# Supplementary Note: Sequential Mutants of a Minibinder against a Flavodoxin-like Domain

The target is a flavodoxin-like domain-containing protein from Pseudomonadota.

Target sequence: MADARILVVYYSRTGTTRKVAKSLAAALHCDSEEVVETSSRSGMFGYLRSVIDARRQVPSRIVAGASDPSLYDLIVIGTPVWAWSLSSPVRAYLLANKPRLPAVAFFCTLGGAGSDQAFGQMQEVVGKRPVGCLSITARDVASEKYAPQLVTFVETLQRTLAEDRSTATSVA

Starting binder sequence: MEKLLNKFLDLAERKEGLSEESKKVVKERILELSKEEPEGFQFPYKGFPFIVNNENGEYVFIFIKNDKIYAVPGTE

Modelled complex:
């Protein structure tokens, strides 16, 4: 296997996570796919519902994705973080696709604290350890000051995928 | 925003006994963070989450203690 097949899957309520997902897909030269819910989360009520659902770890109803994750070597999963938790649409995606997920990596966007707790929840749902995690603040997304973090993350993913090809020898 | 923030802090006092001193600390922290993260943020105070969201001047304030979630404006 010479080339790793990577897919970036993400949910974004207001565009912040989408911006990071698109930048990441460009840097990895790979496809991206947005998790789409059947209901809107716009406005004040939508935000409150998003926080409540995420905190209570309730998956939401999502539209079936176009991509089959089992056709990839790595799925990079992105979520906004609300109340120290991953978003309900991403939880739904992970639950629906769990038996077909290959290696995984995580990223998130947030203001303030909570990324480690959210990543722990994602790992628990998926049932495997991610090859890497990246958190970016909403402020750094808005000011476009996240390129060094993104580059470092991409290098980590590429190194890990290369090491997996040579796991029998423990030498990359 | 400050009018809604005061209503939120009064709710936290009424529902969970947030002291007058704690209301002042949380208020000051929210006002400070709003300058740095104008669209929203979350922080702990005494181990309990406080969450603020601002979409074009429409604020939501949320306080979580144990399994109870309080919001202004909200359903409670």
């Amino acid at each position: 296997m010479a080339d790793a097949r990577i897919l970036v899957v993400y949910y974004s309520r207001t565009g912040t996570t989408r911006k990071v997902a698109k930048s990441l897909a460009a840097a990895l030269h790979c496809d991206s796919e947005e998790v789409v819910e059947t209901s809107s989360r716009s406005g004040m009520f939508g935000y409150l519902r998003s926080v409540i659902d995420a905190r209570r770890q309730v998956p939401s109803r999502i539209v079936a994705g176009a991509s089959d994750p089992s056709l990839y070597d790595l799925i990079v999963i992105g979520t906004p973080v609300w109340a120290w938790s991953l978003s309900s649409p991403v939880r739904a995606y992970l639950l629906a696709n769990k038996p077909r997920l290959p290696a995984v990596a995580f990223f998130c966007t947030l203001g303030g604290a909570g990324s480690d707790q959210a990543f722990g929840q994602m790992q628990e749902v998926v049932g495997k350890r991610p090859v890497g995690c990246l958190s970016i603040t909403a402020r750094d997304v808005a000011s476009e000051k996240y390129a060094p973090q993104l580059v470092t993350f991409v290098e980590t993913l590429q190194r890990t995928l290369a090491e997996d090809r040579s796991t029998a020898t423990s030498v990359a | 925003m400050e009018k809604l923030l005061n209503k939120f802090l009064d709710l936290a006092e009424r529902k969970e006994g947030l002291s007058e001193e704690s209301k002042k600390v949380v208020k000051e922290r929210i006002l400070e963070l709003s300058k740095e993260e104008p669209e929203g943020f979350q922080f702990p105070y005494k181990g309990f989450p406080f969450i603020v969201n601002n979409e074009n001047g429409e604020y939501v304030f949320i306080f979580i203690k144990n399994d109870k979630i309080y919001a202004v404006p909200g359903t409670e």

All structures and binding effects below are computed, the latter from a model's own scoring of the interface; none is measured.

## 1. Pro49Phe

The incumbent is the starting design. The mutation replaces Pro49, in the binder's second strand, where it packs against target Trp84. Think of Pro49Phe as a large downgrade to predicted binding, so Pro49 stays. The model finds no reliable placement for the mutant, and no new contacts can be read. Phenylalanine is bulkier than proline, and the likeliest problem is a lack of room beside Trp84.

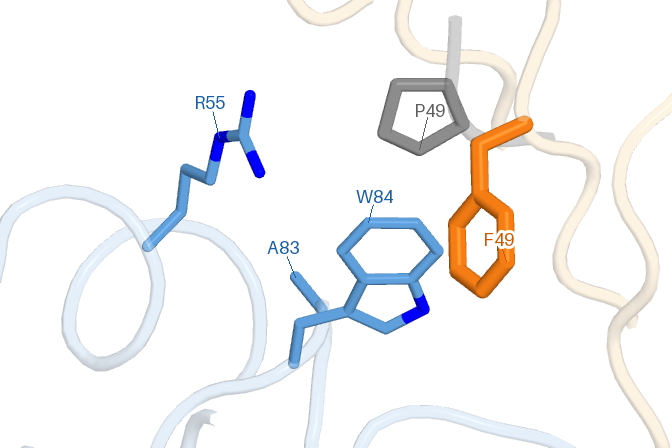
Close-up of Pro49Phe, with the old side chain in gray, the new one in orange and target residues Arg55, Ala83 and Trp84 in blue. In every panel, a dashed line is a polar contact in that particular model; the discussion ignores those that don't recur across predictions.

## 2. Glu37Lys

Glu37 lies in a binder loop and rests against target Arg139. This is the binder carrying Glu37Lys, which is predicted to underperform the incumbent by a wide margin; Glu37 is retained. The mutant's pose is too uncertain to show what Lys37 touches. The mutation swaps a negative charge for a positive one near a positively charged arginine, so repulsion probably contributes.

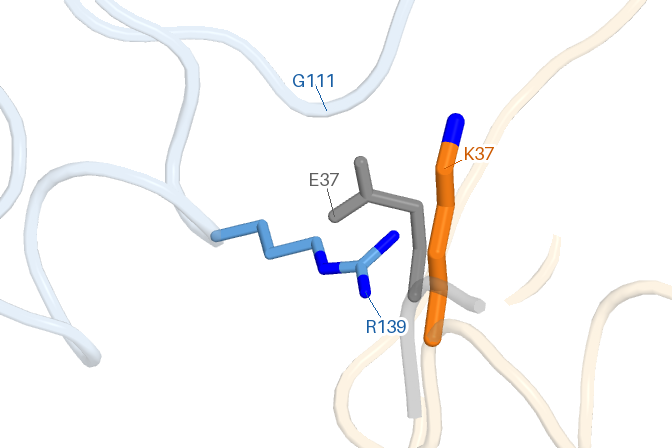
Close-up of Glu37Lys with target residues Gly111 and Arg139.

## 3. Glu37Ile

The same loop residue, still next to target Arg139 in the incumbent, now becomes a greasy, uncharged one. Glu37Ile makes predicted binding much weaker, and the incumbent is unchanged. Again the modelled complex is not dependable enough to list contacts. Isoleucine brings no repulsion, but it cannot offer arginine a negative charge either. Together with the lysine mutant, this suggests that the acid itself is useful here.

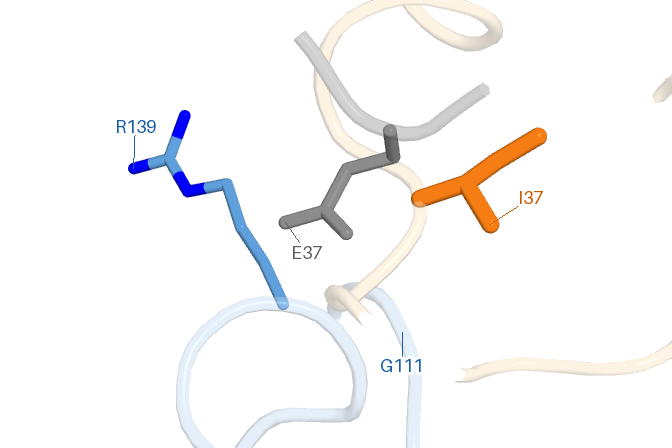
Close-up of Glu37Ile, laid onto the earlier design's pose, with target residues Gly111 and Arg139.

## 4. Ile51Tyr

Ile51, in the second strand, packs against target Ala83. Think of Ile51Tyr as a steep downgrade to predicted binding; it is not carried forward. No trustworthy position emerges for Tyr51. Tyrosine is larger than isoleucine and carries a polar hydroxyl, so this spot may be too tight or too greasy for it.

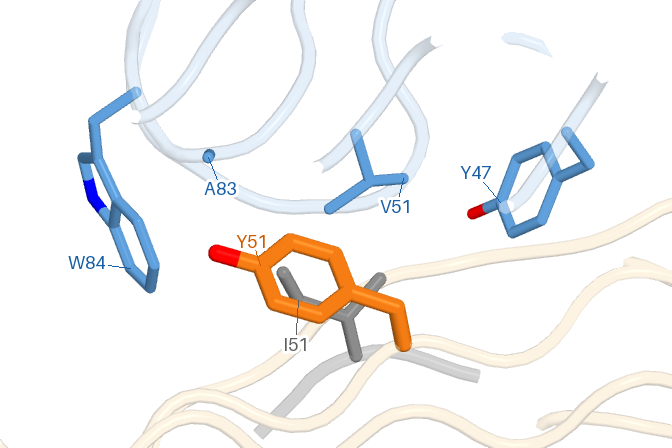
Close-up of Ile51Tyr with target residues Tyr47, Val51, Ala83 and Trp84.

## 5. Phe41His

Phe41, in the first strand, only grazes target Gly111. With Phe41His, the binder is predicted to fall far short of the incumbent, so Phe41 remains. The mutant has no well-defined modelled pose. Histidine is smaller and more polar than phenylalanine, and lost hydrophobic surface is a plausible cost, though the slight original contact does not account for so large an effect.

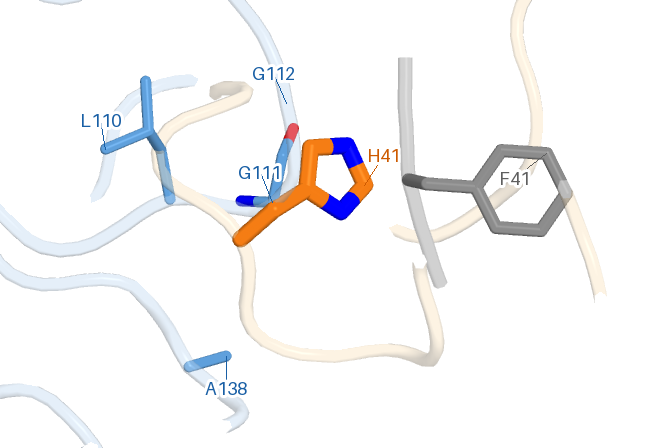
Close-up of Phe41His, laid onto the earlier design's pose, with target residues Leu110, Gly111, Gly112 and Ala138.

## 6. Phe43Gln

Phe43, also in the first strand, makes only marginal contact with target Trp84. Phe43Gln makes predicted binding far weaker, and the incumbent stands. The model gives no clear view of Gln43 at the interface. The mutation trades an aromatic, hydrophobic side chain for a polar one, which may be the cause, but the incumbent's contacts alone do not explain the size of the drop.

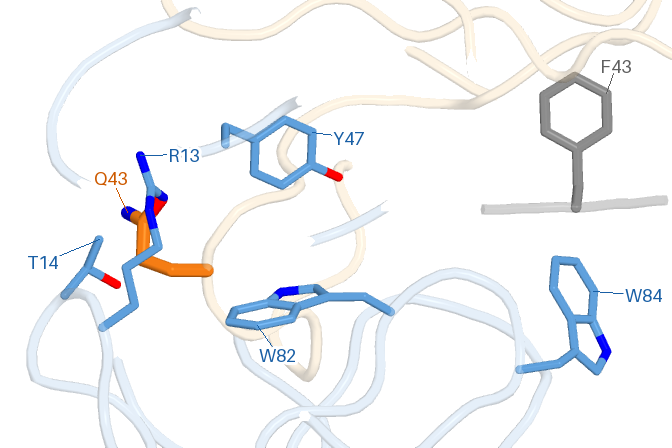
Close-up of Phe43Gln, laid onto the earlier design's pose, with target residues Arg13, Thr14, Tyr47, Trp82 and Trp84.

## 7. Gln42Ile

Gln42 is a busy first-strand residue. Its side chain hydrogen-bonds to the backbone of target Ala83 and Ala113 and packs on Trp84, while its own backbone pairs with that of Gly111. Think of Gln42Ile as a severe downgrade to predicted binding; glutamine is kept. The mutant's placement is unresolved. Isoleucine's side chain cannot form hydrogen bonds, so losing those to the target's backbone is the probable reason.

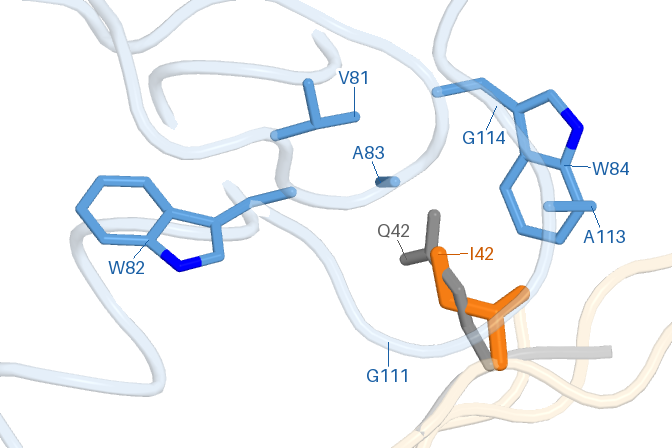
Close-up of Gln42Ile, laid onto the earlier design's pose, with target residues including Ala83, Trp84, Gly111 and Ala113.

## 8. Glu36Ile

Glu36, in the second helix, sits at the edge of the interface and scarcely meets target Arg139. The binder carrying Glu36Ile is predicted to do much worse than the incumbent, which is retained. No contacts can be assigned to Ile36 with confidence. Removing a negative charge near an arginine could hurt, but such a faint contact leaves most of the effect unexplained.

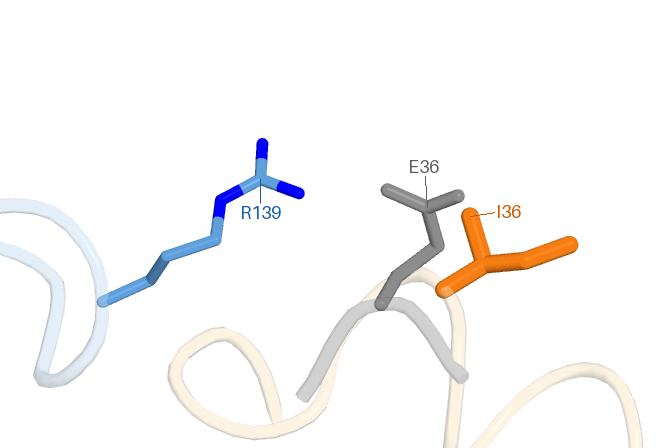
Close-up of Glu36Ile, laid onto the earlier design's pose, with target residue Arg139.

## 9. Gln42Leu

This mutation returns to Gln42, with its side-chain hydrogen bonds to the backbone of target Ala83 and Ala113, its packing on Trp84 and its backbone pairing with Gly111. Gln42Leu makes predicted binding much weaker, and Gln42 stays. The pose is once more unreliable. Leucine has a different shape from isoleucine but shares its inability to hydrogen-bond through the side chain, which points to polarity as the likely requirement.

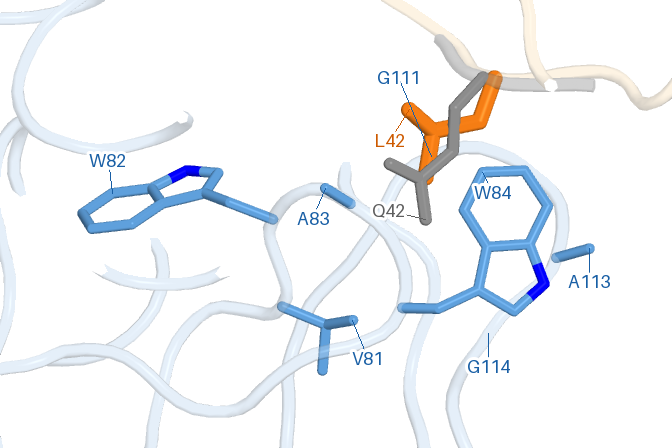
Close-up of Gln42Leu, laid onto the earlier design's pose, with target residues including Ala83, Trp84, Gly111 and Ala113.

## 10. Glu55Asn

Glu55, in the second strand, forms a salt bridge with target Arg13. Think of Glu55Asn as an upgrade to predicted binding: this mutant becomes the incumbent. Asn55 itself has no steady contact with the target, while binder Val60 now also packs on target Leu48. Losing a salt bridge would ordinarily be expected to cost something, and the contacts do not explain why the prediction improves.

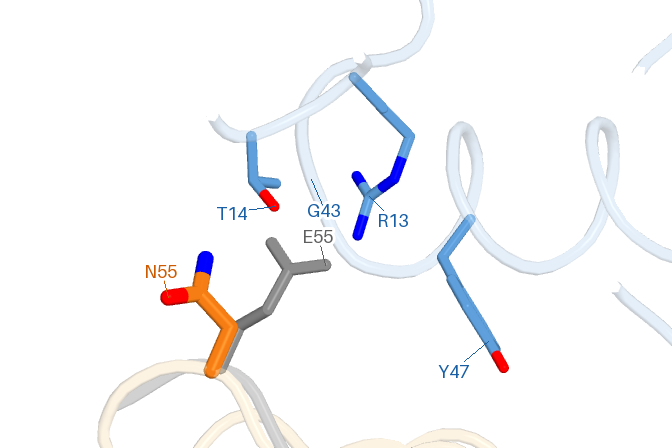
Close-up of Glu55Asn with target residues Arg13, Thr14, Gly43 and Tyr47.

## 11. Pro44Arg and Pro73Leu

Two mutations arrive together. Pro44, in the first strand, packs on target Trp84; Pro73, in the fourth, packs on Met44 and Phe45. The binder carrying both is predicted to outperform the incumbent and replaces it.

Arg44 and Leu73 keep their predecessors' packing partners. Elsewhere, Phe41 now packs on Gly111 and Ile51 on Trp84, while Glu37 loses its packing on Arg139 and Val60 its contact with Leu48. Longer side chains that still suit these surfaces may help, but the gain cannot be divided between the two.

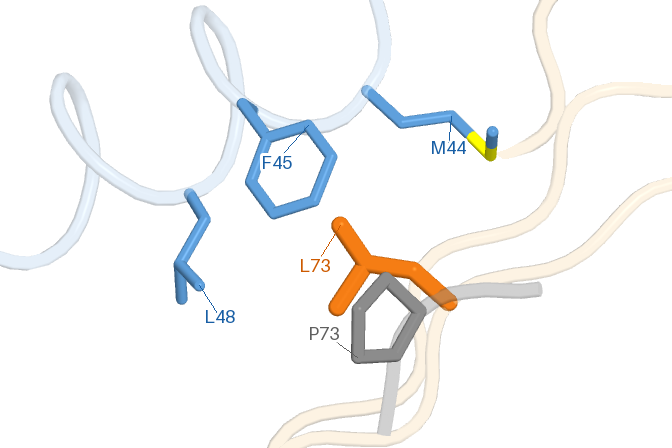
Close-up of Pro73Leu with target residues Met44, Phe45 and Leu48.

## 12. Pro49Glu

Pro49 still packs on target Trp84 in the new incumbent. Pro49Glu makes predicted binding stronger and is carried forward. Glu49 keeps the packing on Trp84 and adds a salt bridge with target Arg55. That pairing of opposite charges is the likely source of the gain.

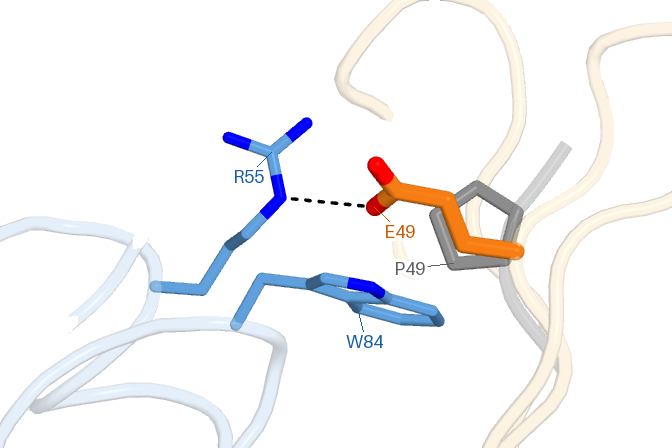
Close-up of Pro49Glu with target residues Arg55 and Trp84.

## 13. Leu73Glu

Leu73 packs on target Met44 and Phe45. Think of Leu73Glu as a downgrade to predicted binding; the incumbent keeps its leucine. Glu73 still packs on Met44 but no longer on Phe45. A charged side chain is probably a poor match for this hydrophobic pair.

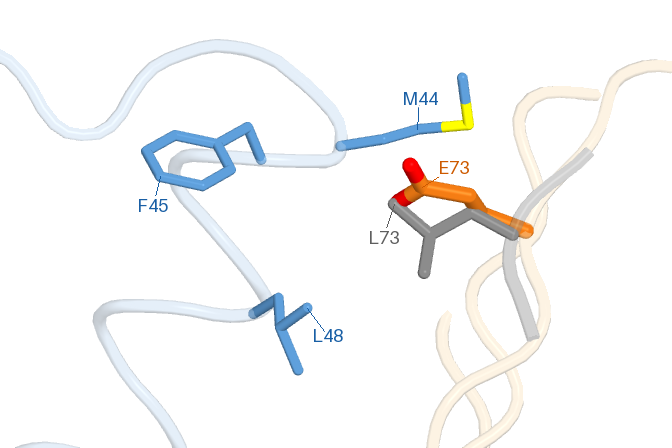
Close-up of Leu73Glu with target residues Met44, Phe45 and Leu48.

## 14. Phe41Arg

In the incumbent, Phe41 packs on target Gly111. The binder carrying Phe41Arg is predicted to underperform the incumbent, so Phe41 is kept.

Arg41 hardly meets Gly111, and Gln42 loses its backbone pairing with Ala113. There are gains too: Glu39 hydrogen-bonds to Thr14, Leu73 packs on Leu48 and Thr75 packs on Met44. They do not make up the difference. As with histidine, a polar replacement seems to give up useful hydrophobic surface.

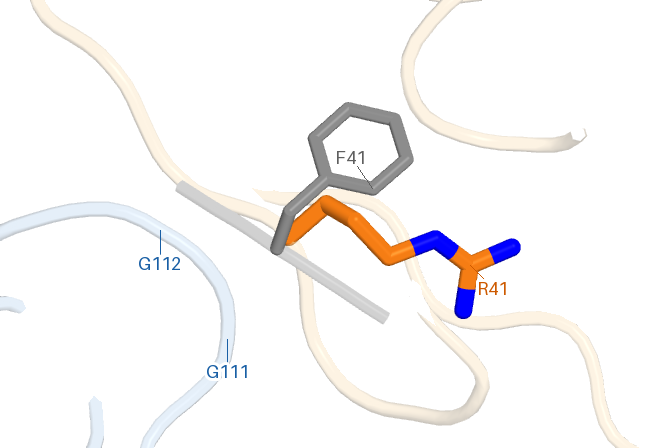
Close-up of Phe41Arg with target residues Gly111 and Gly112.

## 15. Arg44Phe

Arg44 packs on target Trp84 and hydrogen-bonds to Gln117. Arg44Phe makes predicted binding much weaker, and the arginine stays. Phe44 retains only a trace of the Trp84 contact and has no hydrogen bond to Gln117; the backbone pairing of Gln42 with Ala113 disappears as well. Phenylalanine's side chain cannot hydrogen-bond, which probably accounts for part of the loss.

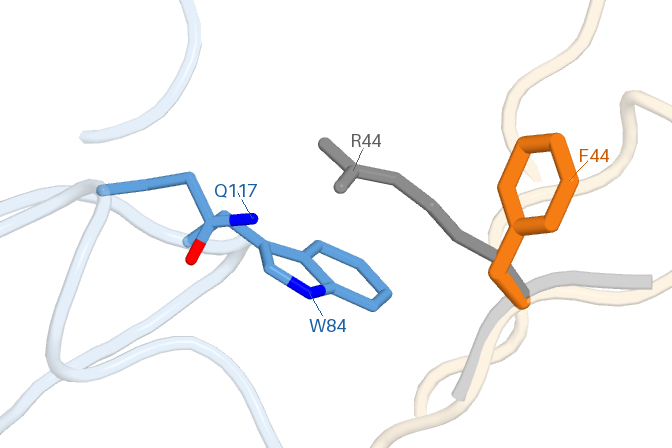
Close-up of Arg44Phe with target residues Trp84 and Gln117.

## 16. Glu49Leu

Glu49 bridges to target Arg55 and packs on Trp84. Think of Glu49Leu as a major downgrade to predicted binding; it is not adopted.

Leu49 packs on Ala83 and Trp84, but the salt bridge is gone. So are the one between Asp67 and Arg55, the packing of Ile51 on Trp84 and the backbone pairing of Gln42 with Ala113. Binder Arg44 now sits close to Arg55, like charge near like. The lost negative charge is the likeliest root of the trouble.

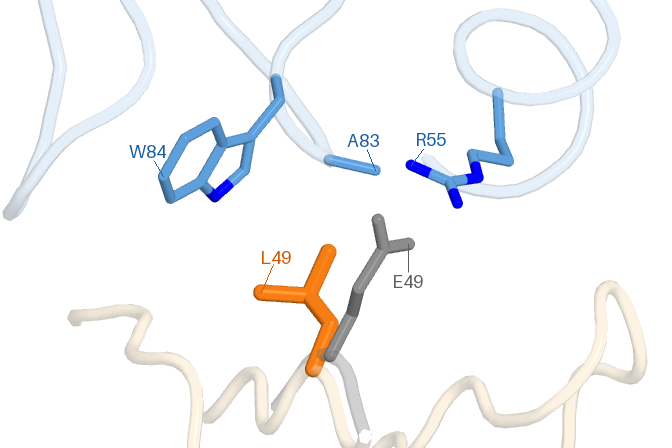
Close-up of Glu49Leu with target residues Arg55, Ala83 and Trp84.

## 17. Val60Met

Val60, in the third strand, packs on target Met44 and Tyr47. The binder carrying Val60Met is predicted to trail the incumbent badly, and valine is retained. Met60 keeps both contacts and adds Leu48, while Ile51 loses its packing on Tyr47. The longer methionine may disturb its surroundings, but the contacts do not really explain so large a drop.

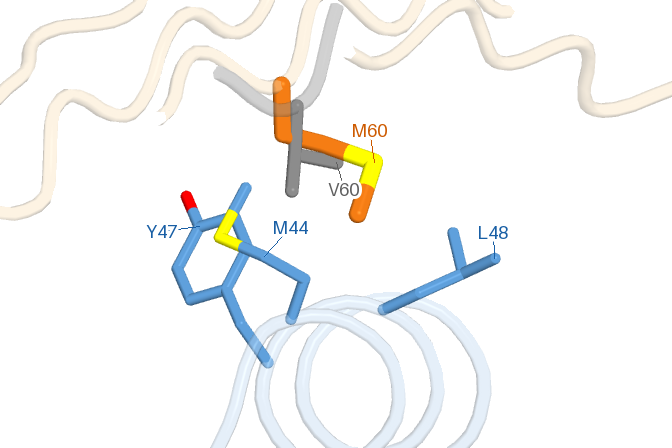
Close-up of Val60Met with target residues Met44, Tyr47 and Leu48.

## 18. Glu58Lys

Glu58, in the third strand, packs on target Met44. Glu58Lys makes predicted binding essentially no different, and the incumbent keeps its glutamate. Lys58 packs on Met44 just as before. Methionine is uncharged, so the sign of the charge facing it probably matters little.

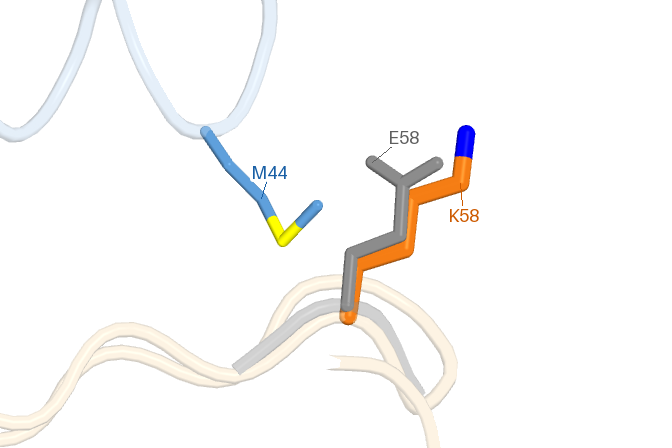
Close-up of Glu58Lys with target residue Met44.

## Overall best design

The overall best is the mutant from section 12, which combines Glu55Asn, Pro44Arg, Pro73Leu and Pro49Glu. It is predicted to bind far better than the starting design, with a confidently modelled interface.

Final binder sequence: MEKLLNKFLDLAERKEGLSEESKKVVKERILELSKEEPEGFQFRYKGFEFIVNNNNGEYVFIFIKNDKIYAVLGTE

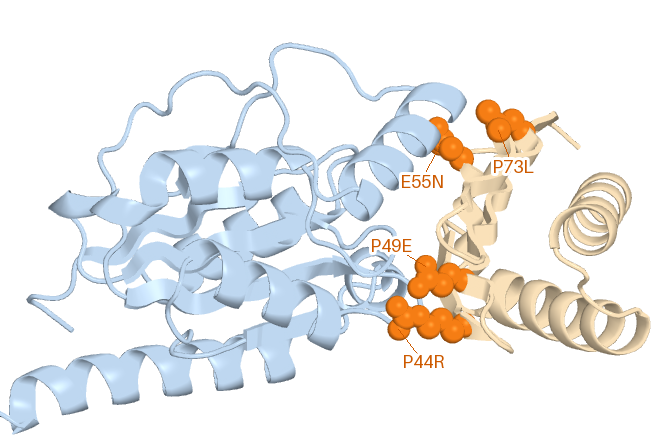
The whole final complex, with the target in pale blue, the binder in pale orange and the side chains that differ from the start as orange spheres.

## What this target wants from a binder

The predictions favor a polar first strand against the target's loops. Position 42 needs a side chain that can hydrogen-bond to the backbone of Ala83 and Ala113; glutamine does, and neither aliphatic replacement is tolerated. Arginine suits position 44, beside Trp84 and Gln117, better than phenylalanine, though its advantage over proline is untested alone. Phenylalanine is favored at 41 and 43, where every polar replacement tried scores worse.

Charge should complement the target's arginines. An acid at 49 pairs with Arg55, and one at 37 suits the neighborhood of Arg139. Yet not every salt bridge pays: at 55, asparagine is preferred to the glutamate that reaches Arg13.

Against the helical surface around Met44, Phe45, Tyr47 and Leu48, hydrophobic side chains do best. Leucine beats glutamate at 73, and valine beats methionine at 60. Isoleucine at 51, which also reaches Ala83 and Trp84, is favored over tyrosine. Position 58, at the edge of Met44, accepts either charge.

What to avoid, on these predictions, is added bulk at 49, 51 or 60, greasy substitutions at 42 or 37, and a charge at 73.